Client: The target is a pyridoxamine 5'-phosphate oxidase family protein from Erysipelotrichaceae, possibly a single domain of it.

Target sequence: MEEIAAFFKKTGLFYIATIEDGKPRVRPFGNLMILQGAFFINTGRKKRFYAQIQQNPYVEICAFDKGTWYRVEAKVTEVDDEKIKEQIMEGDPFVKKNYAQQMENLVALRLDEVKAYRCQFNNAQCVYEQKD

Starting minibinder: SEELERARELVEAYRRAVRENPELYNEPEDESGSLKILVLMLLQGTDDERLREAIREAAEEVLERAEAAGGPIDTPEAYLEFLDIAERKIEEAA

Computed backbone of the complex, before any changes:
């Protein structure tokens, strides 16, 4: 888990793919945290991303740096927990500025069924797999 | 230096993009960008820690000003302010 979090922090940006009505969608994200032993990302309740994962919770995440990229397959699960949302805001001042006065619109998403690969030219290696 | 020149070019490219298409940077509740994404895009353009620190300081300054004023941070005005501050700090760090 730490290797993955460190890589995504190093790149800063990463990209999350979703499905909308059978079609792929993708956009940049900038915040992935380890909270309570699980990976978390966040979104806004009014975002199209949130509507998409409500229809299909399976996502794939990609980050690239200097000839190496990580692919993370996951199912996202909303965690409606005020303490988790506070931890996300404390870890990201942009999230805090946007959501401290409207915390009901902040969506915390735990990554479940995680399978992560470290990839280079002609090589992909599974470096983490969460059972269940 | 070469790193400084690349940073200058990125700032100007992003400034132009925001000025020419402000509606792409001010759509609420959609897939539009954010101040954080803009900061991260600029950081991704350099491995020079002095320039990266300058960029982070610019972001902190904009966040502090927005907190004091109580205004939103995902607006074209905030993006342009960040870029102006970042440019100044990058030049000072060089």
């Amino acid at each position: 888990m730490e290797e993955i979090a460190a890589f995504f922090k190093k790149t800063g940006l990463f990209y999350i793919a979703t499905i909308e009505d059978g079609k792929p969608r993708v956009r940049p994200f900038g915040n992935l945290m380890i909270l309570q032993g699980a990976f978390f990302i966040n979104t806004g309740r009014k975002k199209r991303f949130y509507a998409q994962i409500q229809q299909n919770p399976y996502v794939e995440i990609c980050a690239f740096d200097k000839g190496t990229w990580y692919r993370v397959e996951a199912k996202v699960t909303e965690v409606d927990d005020e303490k988790i949302k506070e931890q996300i805001m404390e870890g990201d001042p942009f999230v805090k500025k946007n959501y401290a006065q409207q915390m009901e619109n902040l969506v915390a998403l735990r990554l479940d069924e995680v399978k992560a690969y470290r990839c280079q030219f002609n090589n992909a290696q599974c470096v983490y797999e969460q059972k269940d | 230096s070469e790193e400084l020149e690349r940073a200058r070019e990125l700032v100007e490219a992003y400034r132009r993009a925001v000025r020419e298409n402000p509606e792409l940077y001010n759509e609420p509740e959609d897939e539009s960008g954010s101040l954080k994404i803009l900061v991260l895009m600029l950081l991704q353009g350099t491995d020079d820690e002095r320039l990266r620190e300058a960029i982070r300081e610019a972001a902190e300054e904009v966040l502090e000003r927005a907190e004091a004023a109580g205004g939103p941070i995902d607006t074209p005005e905030a993006y342009l302010e960040f870029l102006d501050i970042a440019e100044r700090k990058i030049e000072e760090a060089a």

Consultant: The structures, and the effects of each sequence change, come from computation and are not measurements.

Client: What do D30E and E31D do in the binder?

Consultant: Both sit in a loop. D30 grazes target K47 and R48, while E31 forms a salt bridge with target R27 and hydrogen-bonds to the F49 backbone. The pair is predicted to be neutral, so the parent sequence stays. D31 keeps both bonds, and E30 reaches a salt bridge with R48 and a backbone hydrogen bond to K47. Either acid seems to suit this basic patch.

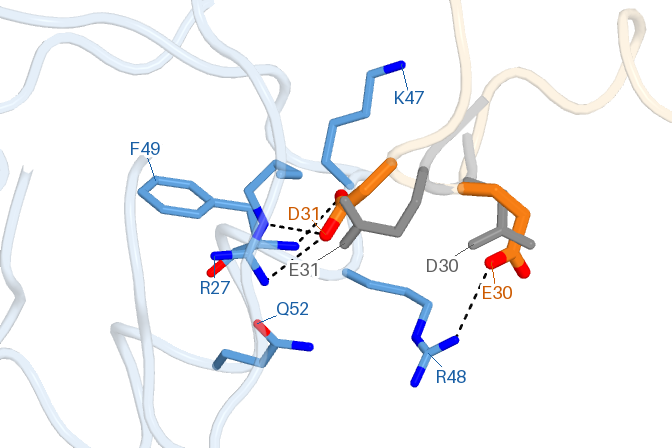
Binder replacements D30E and E31D near target R27, K47, R48 and F49, with old side chains gray, new ones orange and target residues blue. In every panel, a dashed line is a polar contact in that particular model; the text goes by what most predictions agree on, which may be fewer bonds.

Client: What about E31D with L40V?

Consultant: L40, on helix 2, lies against target G12, L13 and G30, and E31 holds R27 and F49. This mutant ranks worse. V40 loses G30, and D31 switches to a salt bridge with target K47. Valine may be too short here, though the loop changes too.

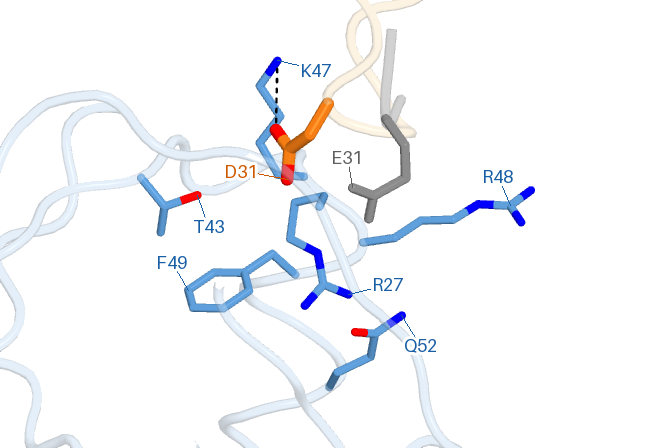
E31D beside target R27, K47, R48 and F49.

Client: And E31D with L63V?

Consultant: Alongside the same loop replacement, this shortens a helix 3 leucine resting on target P93 and F94. The result is a poorer predicted binder. V63 reaches only F94, and D31 has no lasting contact. Reduced hydrophobic packing is a plausible cause, but it is not isolated.

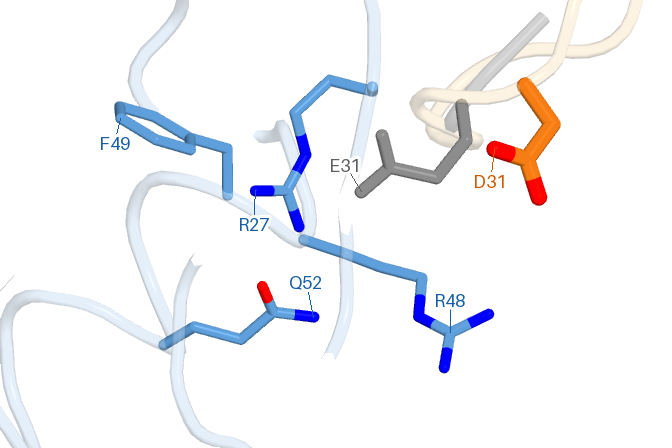
E31D with target R27, R48 and F49.

Client: How does D30E fare with G71D?

Consultant: D30 skims target K47 and R48, and G71, in a later loop, makes a backbone hydrogen bond to target K97. The combination is predicted to be beneficial and becomes the parent sequence. E30 pairs with R48, D71 retains the backbone bond, and binder E67 gains a salt bridge to K97. Acids near these basic residues probably help, although neither replacement can be credited alone.

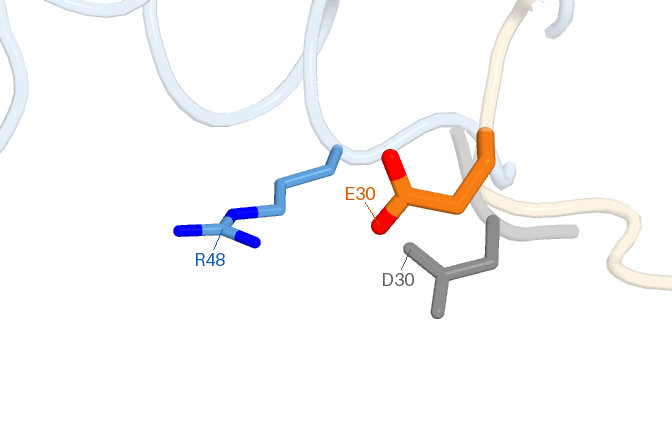
D30E next to target R48.

Client: What happens with L35I, L63F and D71E?

Consultant: L35, on helix 2, touches target F94, L63 now covers P93, F94 and K97, and D71 bonds to K97 through its backbone. The mutant scores far below the parent sequence. No reliable binding arrangement emerges, so there are no new contacts to interpret. The packing around F94 may be sensitive to side-chain shape.

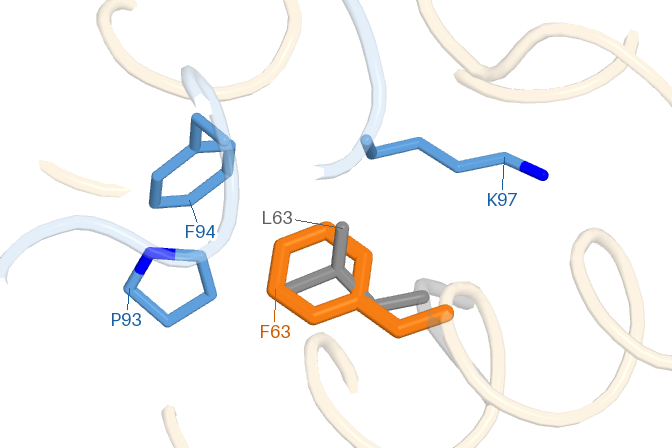
L63F with target P93, F94 and K97.

Client: How about the aromatic replacements E31Y and K36F?

Consultant: E31 currently leans on target R27. K36, on helix 2, forms a salt bridge with target D92, hydrogen-bonds to the G30 backbone and packs against G30 and F94. These replacements are predicted to be harmful. Y31 merely brushes R48, while F36 contacts G30, N31 and F94 without either polar bond. A ring can supply packing but probably cannot make up for lysine's charged tip.

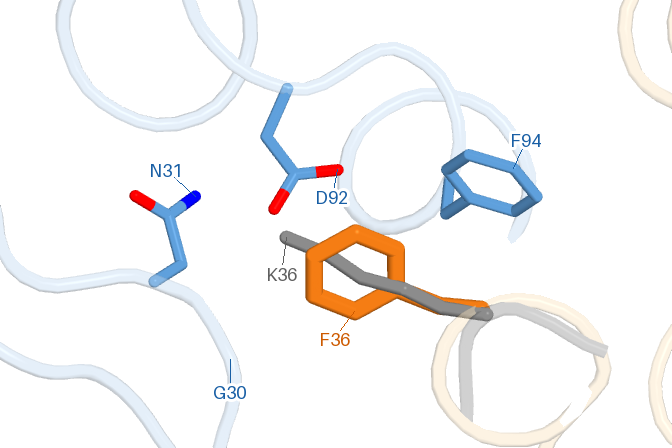
K36F among target G30, N31, D92 and F94.

Client: What of L40A, I73S and D74S?

Consultant: L40 meets target G12 and L13. In the loop after helix 3, I73 nestles against target F94, K97 and N98, and D74 hydrogen-bonds to N98. This mutant ranks far worse, and its placement on the target is uncertain. Small side chains presumably give up too much hydrophobic surface, though the blame cannot be divided.

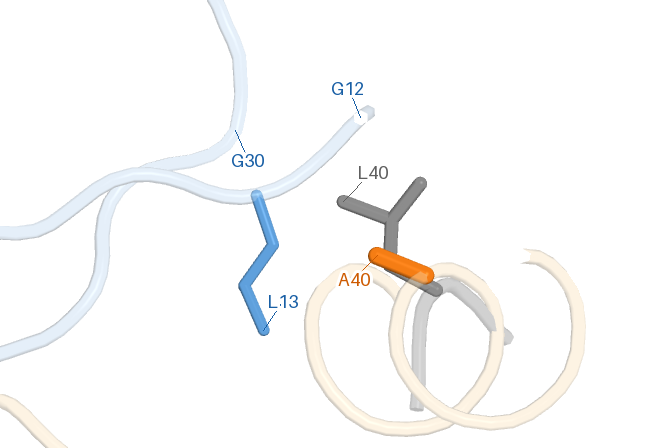
L40A near target G12, L13 and G30.

Client: And E29L, L63I and E67L?

Consultant: Loop residue E29 shares a backbone hydrogen bond with target R48. On helix 3, L63 contacts target P93, F94 and K97, and E67 pairs with K97. The set is predicted to be strongly deleterious. L29 only grazes K47, I63 loses K97, and L67 touches K97 with no salt bridge. Removing acids beside basic residues likely contributes, as may isoleucine's different branching.

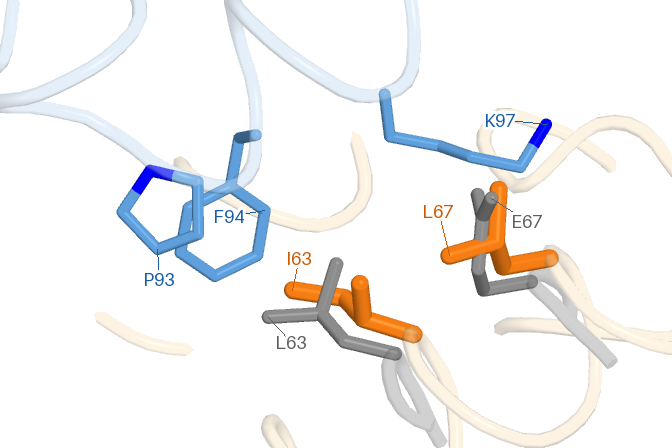
L63I and E67L beside target P93, F94 and K97.

Client: What do D47S and D74G do?

Consultant: Both are loop aspartates: D47 forms a salt bridge with target K66, and D74 bonds to target N98. The mutant is a much poorer predicted binder. Neither new residue keeps a stable contact. The lost polar bonds may explain it, and glycine could also loosen the loop carrying I73.

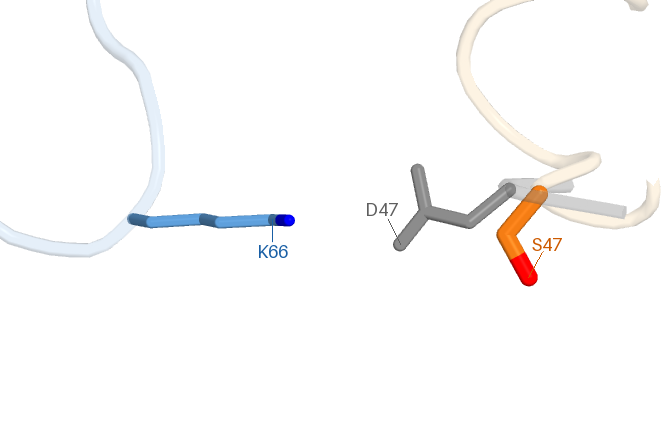
D47S with target K66.

Client: What about R52L, A59E and I73M?

Consultant: On helix 3, R52 lightly touches target K10 and A59 lightly touches F94, while I73 packs against F94, K97 and N98. Together they score far below the parent sequence, and the complex cannot be modelled with confidence. A charge beside F94 or a flexible methionine could disturb the packing, but both explanations are guesses.

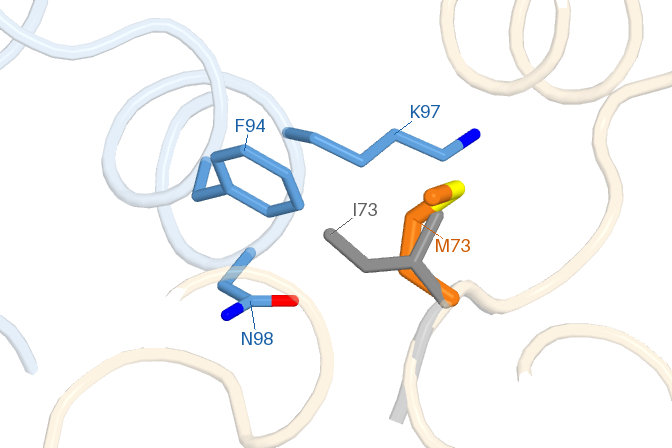
I73M beside target F94, K97 and N98.

Client: How do E29Q and K36L compare?

Consultant: E29 has its backbone bond to target R48, and K36 its bonds to target D92 and G30. The pair ranks worse. Q29 only skirts K46, K47 and R48, and L36 still packs on G30 and F94 but loses both bonds. As with phenylalanine, hydrophobic contact alone seems insufficient at 36, although 29 also loses its charge.

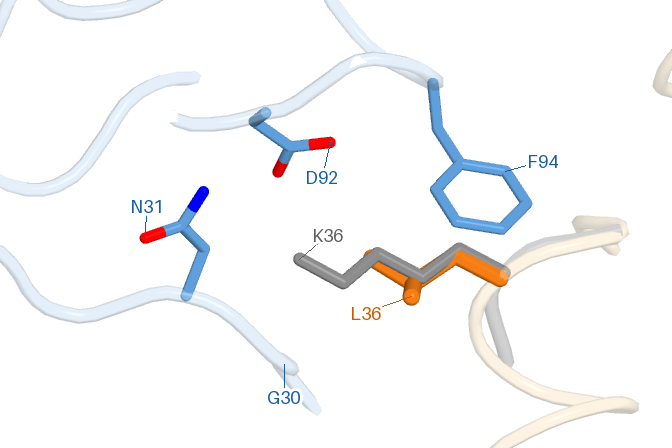
K36L among target G30, N31, D92 and F94.

Client: What comes of A7L, E31D and G70D?

Consultant: A7, on helix 1, has no persistent target contact, E31 rests on target R27, and loop residue G70 grazes target K97. These are predicted to be helpful, and all three enter the parent sequence. D31 makes a salt bridge with R27 and a hydrogen bond to the F49 backbone, and binder A66 gains a backbone bond to K97. L7 remains out of contact and D70 marginal. Aspartate may fit this version of the loop well, but E31D's mixed history argues against giving it sole credit.

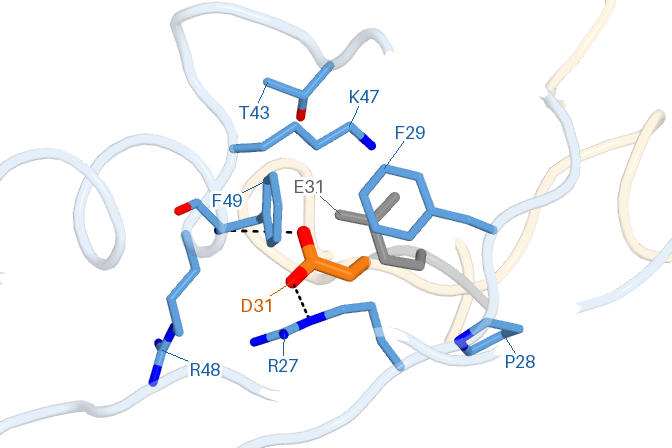
E31D with target R27, K47, R48 and F49.

Client: And E30R with D31S?

Consultant: E30 bonds to target K47 and R48, and D31 to target R27 and F49. The change is predicted to be deleterious. R30 just brushes R48 and S31 just brushes K47, with all those bonds gone. The basic patch probably repels arginine, and serine offers no charge to attract it.

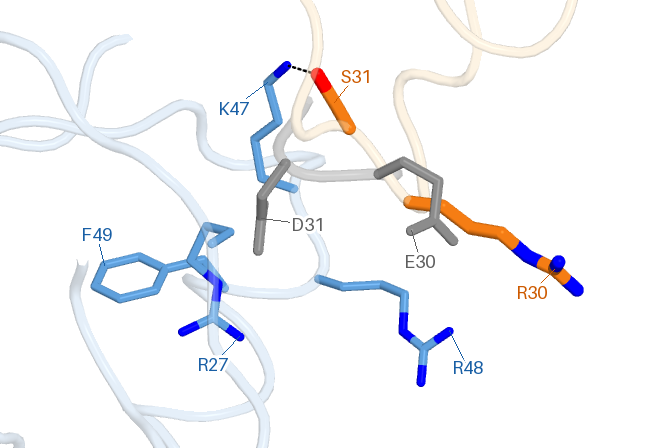
E30R and D31S near target R27, K47, R48 and F49.

Client: What about L35F and M41Y?

Consultant: Both lie on helix 2, with L35 against target F94 and M41 just reaching target L13. The mutant scores below the parent sequence. F35 still meets F94 and Y41 now packs on L13, so the contacts do not explain the decline.

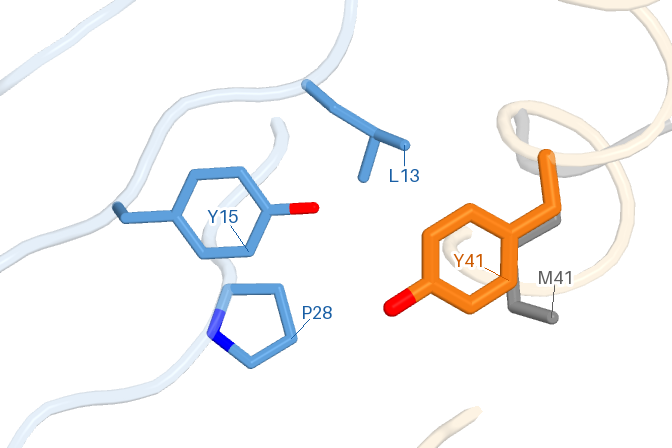
M41Y near target L13, Y15 and P28.

Client: How do L35V and K36R fare?

Consultant: L35 and K36 both touch target F94, and K36 also bonds to D92 and the G30 backbone. This is a far poorer predicted binder. V35 still touches F94 and R36 keeps the salt bridge, but the G30 hydrogen bond disappears. Binder V39, E67 and I73 also lose contacts with target F94, K97 and N98, respectively. Positive charge alone seems inadequate, and either new shape may unsettle the surrounding fit.

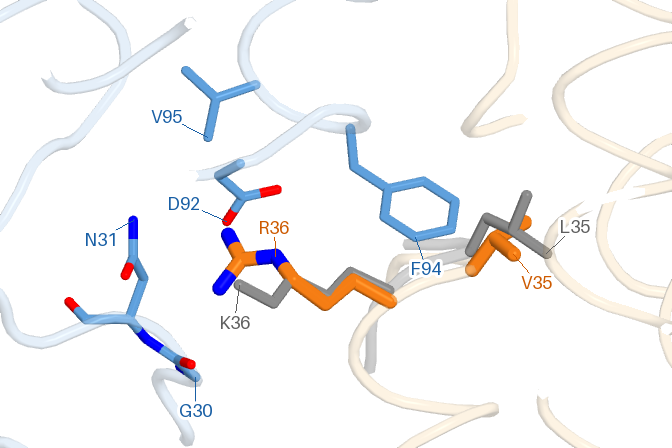
L35V and K36R beside target G30, D92 and F94.

Client: What do G33K and R88E do?

Consultant: Neither G33, in the loop before helix 2, nor R88, on helix 4, makes steady contact with the target. The mutant ranks better and becomes the parent sequence. The new side chains also make no steady contact. However, binder P28 gains a backbone bond to target K47, and E29 gains packing and a salt bridge with R48, while binder D47 loses its bridge to K66. The effect is presumably indirect, perhaps through the loop's conformation.

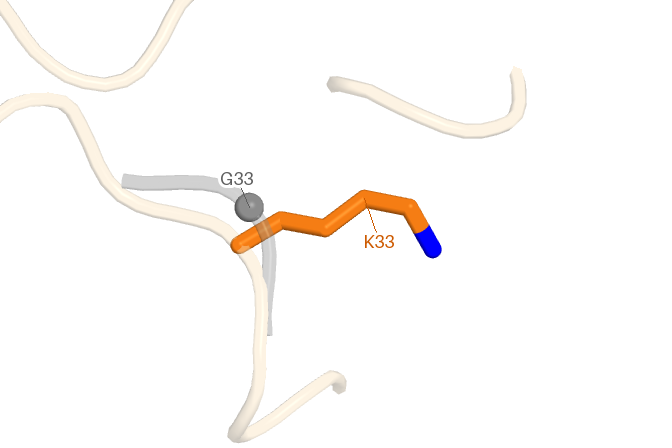
G33K, with no target residue close enough to be drawn.

Client: What about D31E and S32A?

Consultant: D31 packs against target R27, R48 and F49, bonding to R27 and F49, and its loop neighbor S32 touches target P28. The pair is predicted to be harmless but no improvement, and is not kept. E31 trades those bonds for a hydrogen bond to target T43, and A32 still touches P28. Position 31 again appears to accept either acid.

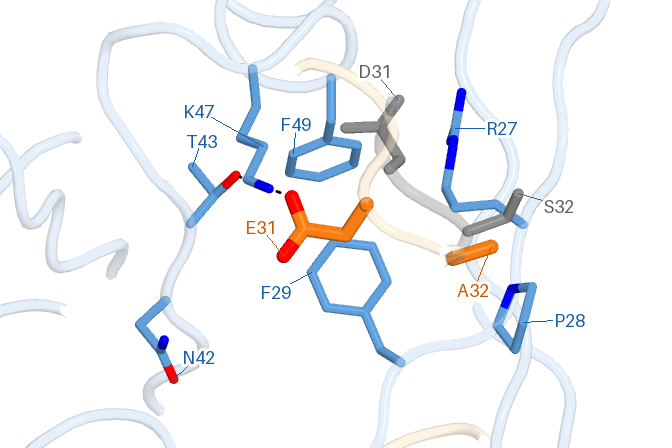
D31E and S32A near target R27, P28, T43 and F49.

Client: And E30K with I37R?

Consultant: E30 bonds to target K47 and R48, and I37, on helix 2, lies against target P28 and F29. The replacements are predicted to be very harmful. K30 scarcely touches K47, and R37 hydrogen-bonds to the P28 backbone but loses F29. Binder E29 also loses its salt bridge, and K36 its bond to G30. Charge repulsion at 30 and a charged group on a hydrophobic site could both contribute.

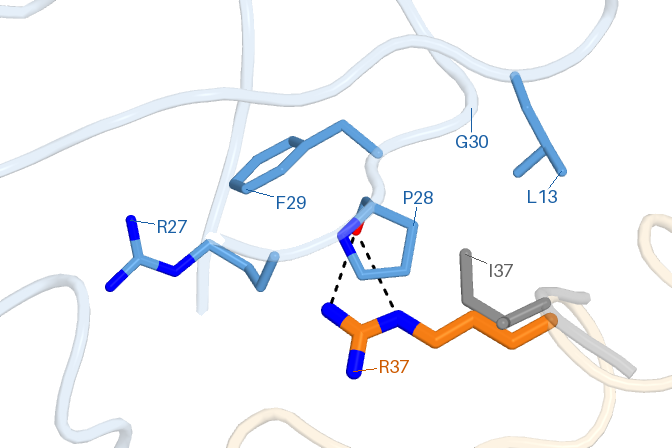
I37R beside target L13, P28 and F29.

Client: Which design comes out best overall?

Consultant: The one carrying A7L, D30E, E31D, G33K, G70D, G71D and R88E. It ranks far better than the start, with a confidently predicted interface.

Final sequence: SEELERLRELVEAYRRAVRENPELYNEPEEDSKSLKILVLMLLQGTDDERLREAIREAAEEVLERAEAADDPIDTPEAYLEFLDIAEEKIEEAA

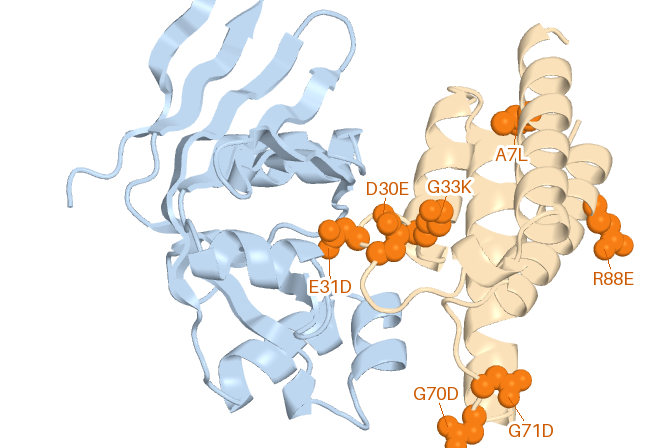
The final complex, with the target pale blue, the binder pale orange and side chains that differ from the start as orange spheres.

Client: What does this target want from a binder?

Consultant: The predictions favor an acidic loop at binder positions 29 to 31, facing target R27, K47 and R48, with either acid tolerated at 31. They favor lysine at 36, whose chain packs on target F94 while its tip reaches D92 and the G30 backbone.

Aliphatic side chains carry the packing: binder L35, V39, L63 and I73 around target F94, I37 against P28 and F29, and L40 against G12 and L13. Near target K97 and N98, the favored design has acids at 67, 70, 71 and 74, though 71 binds through its backbone and 70 is marginal. Binder D47's bridge to K66 appears dispensable.

The predictions disfavor positive charge at 30 or 37, removing the loop's acids, replacing K36, and shrinking or reshaping L35, L40, L63 or I73. Because every mutant combines replacements, each single-position preference remains an inference.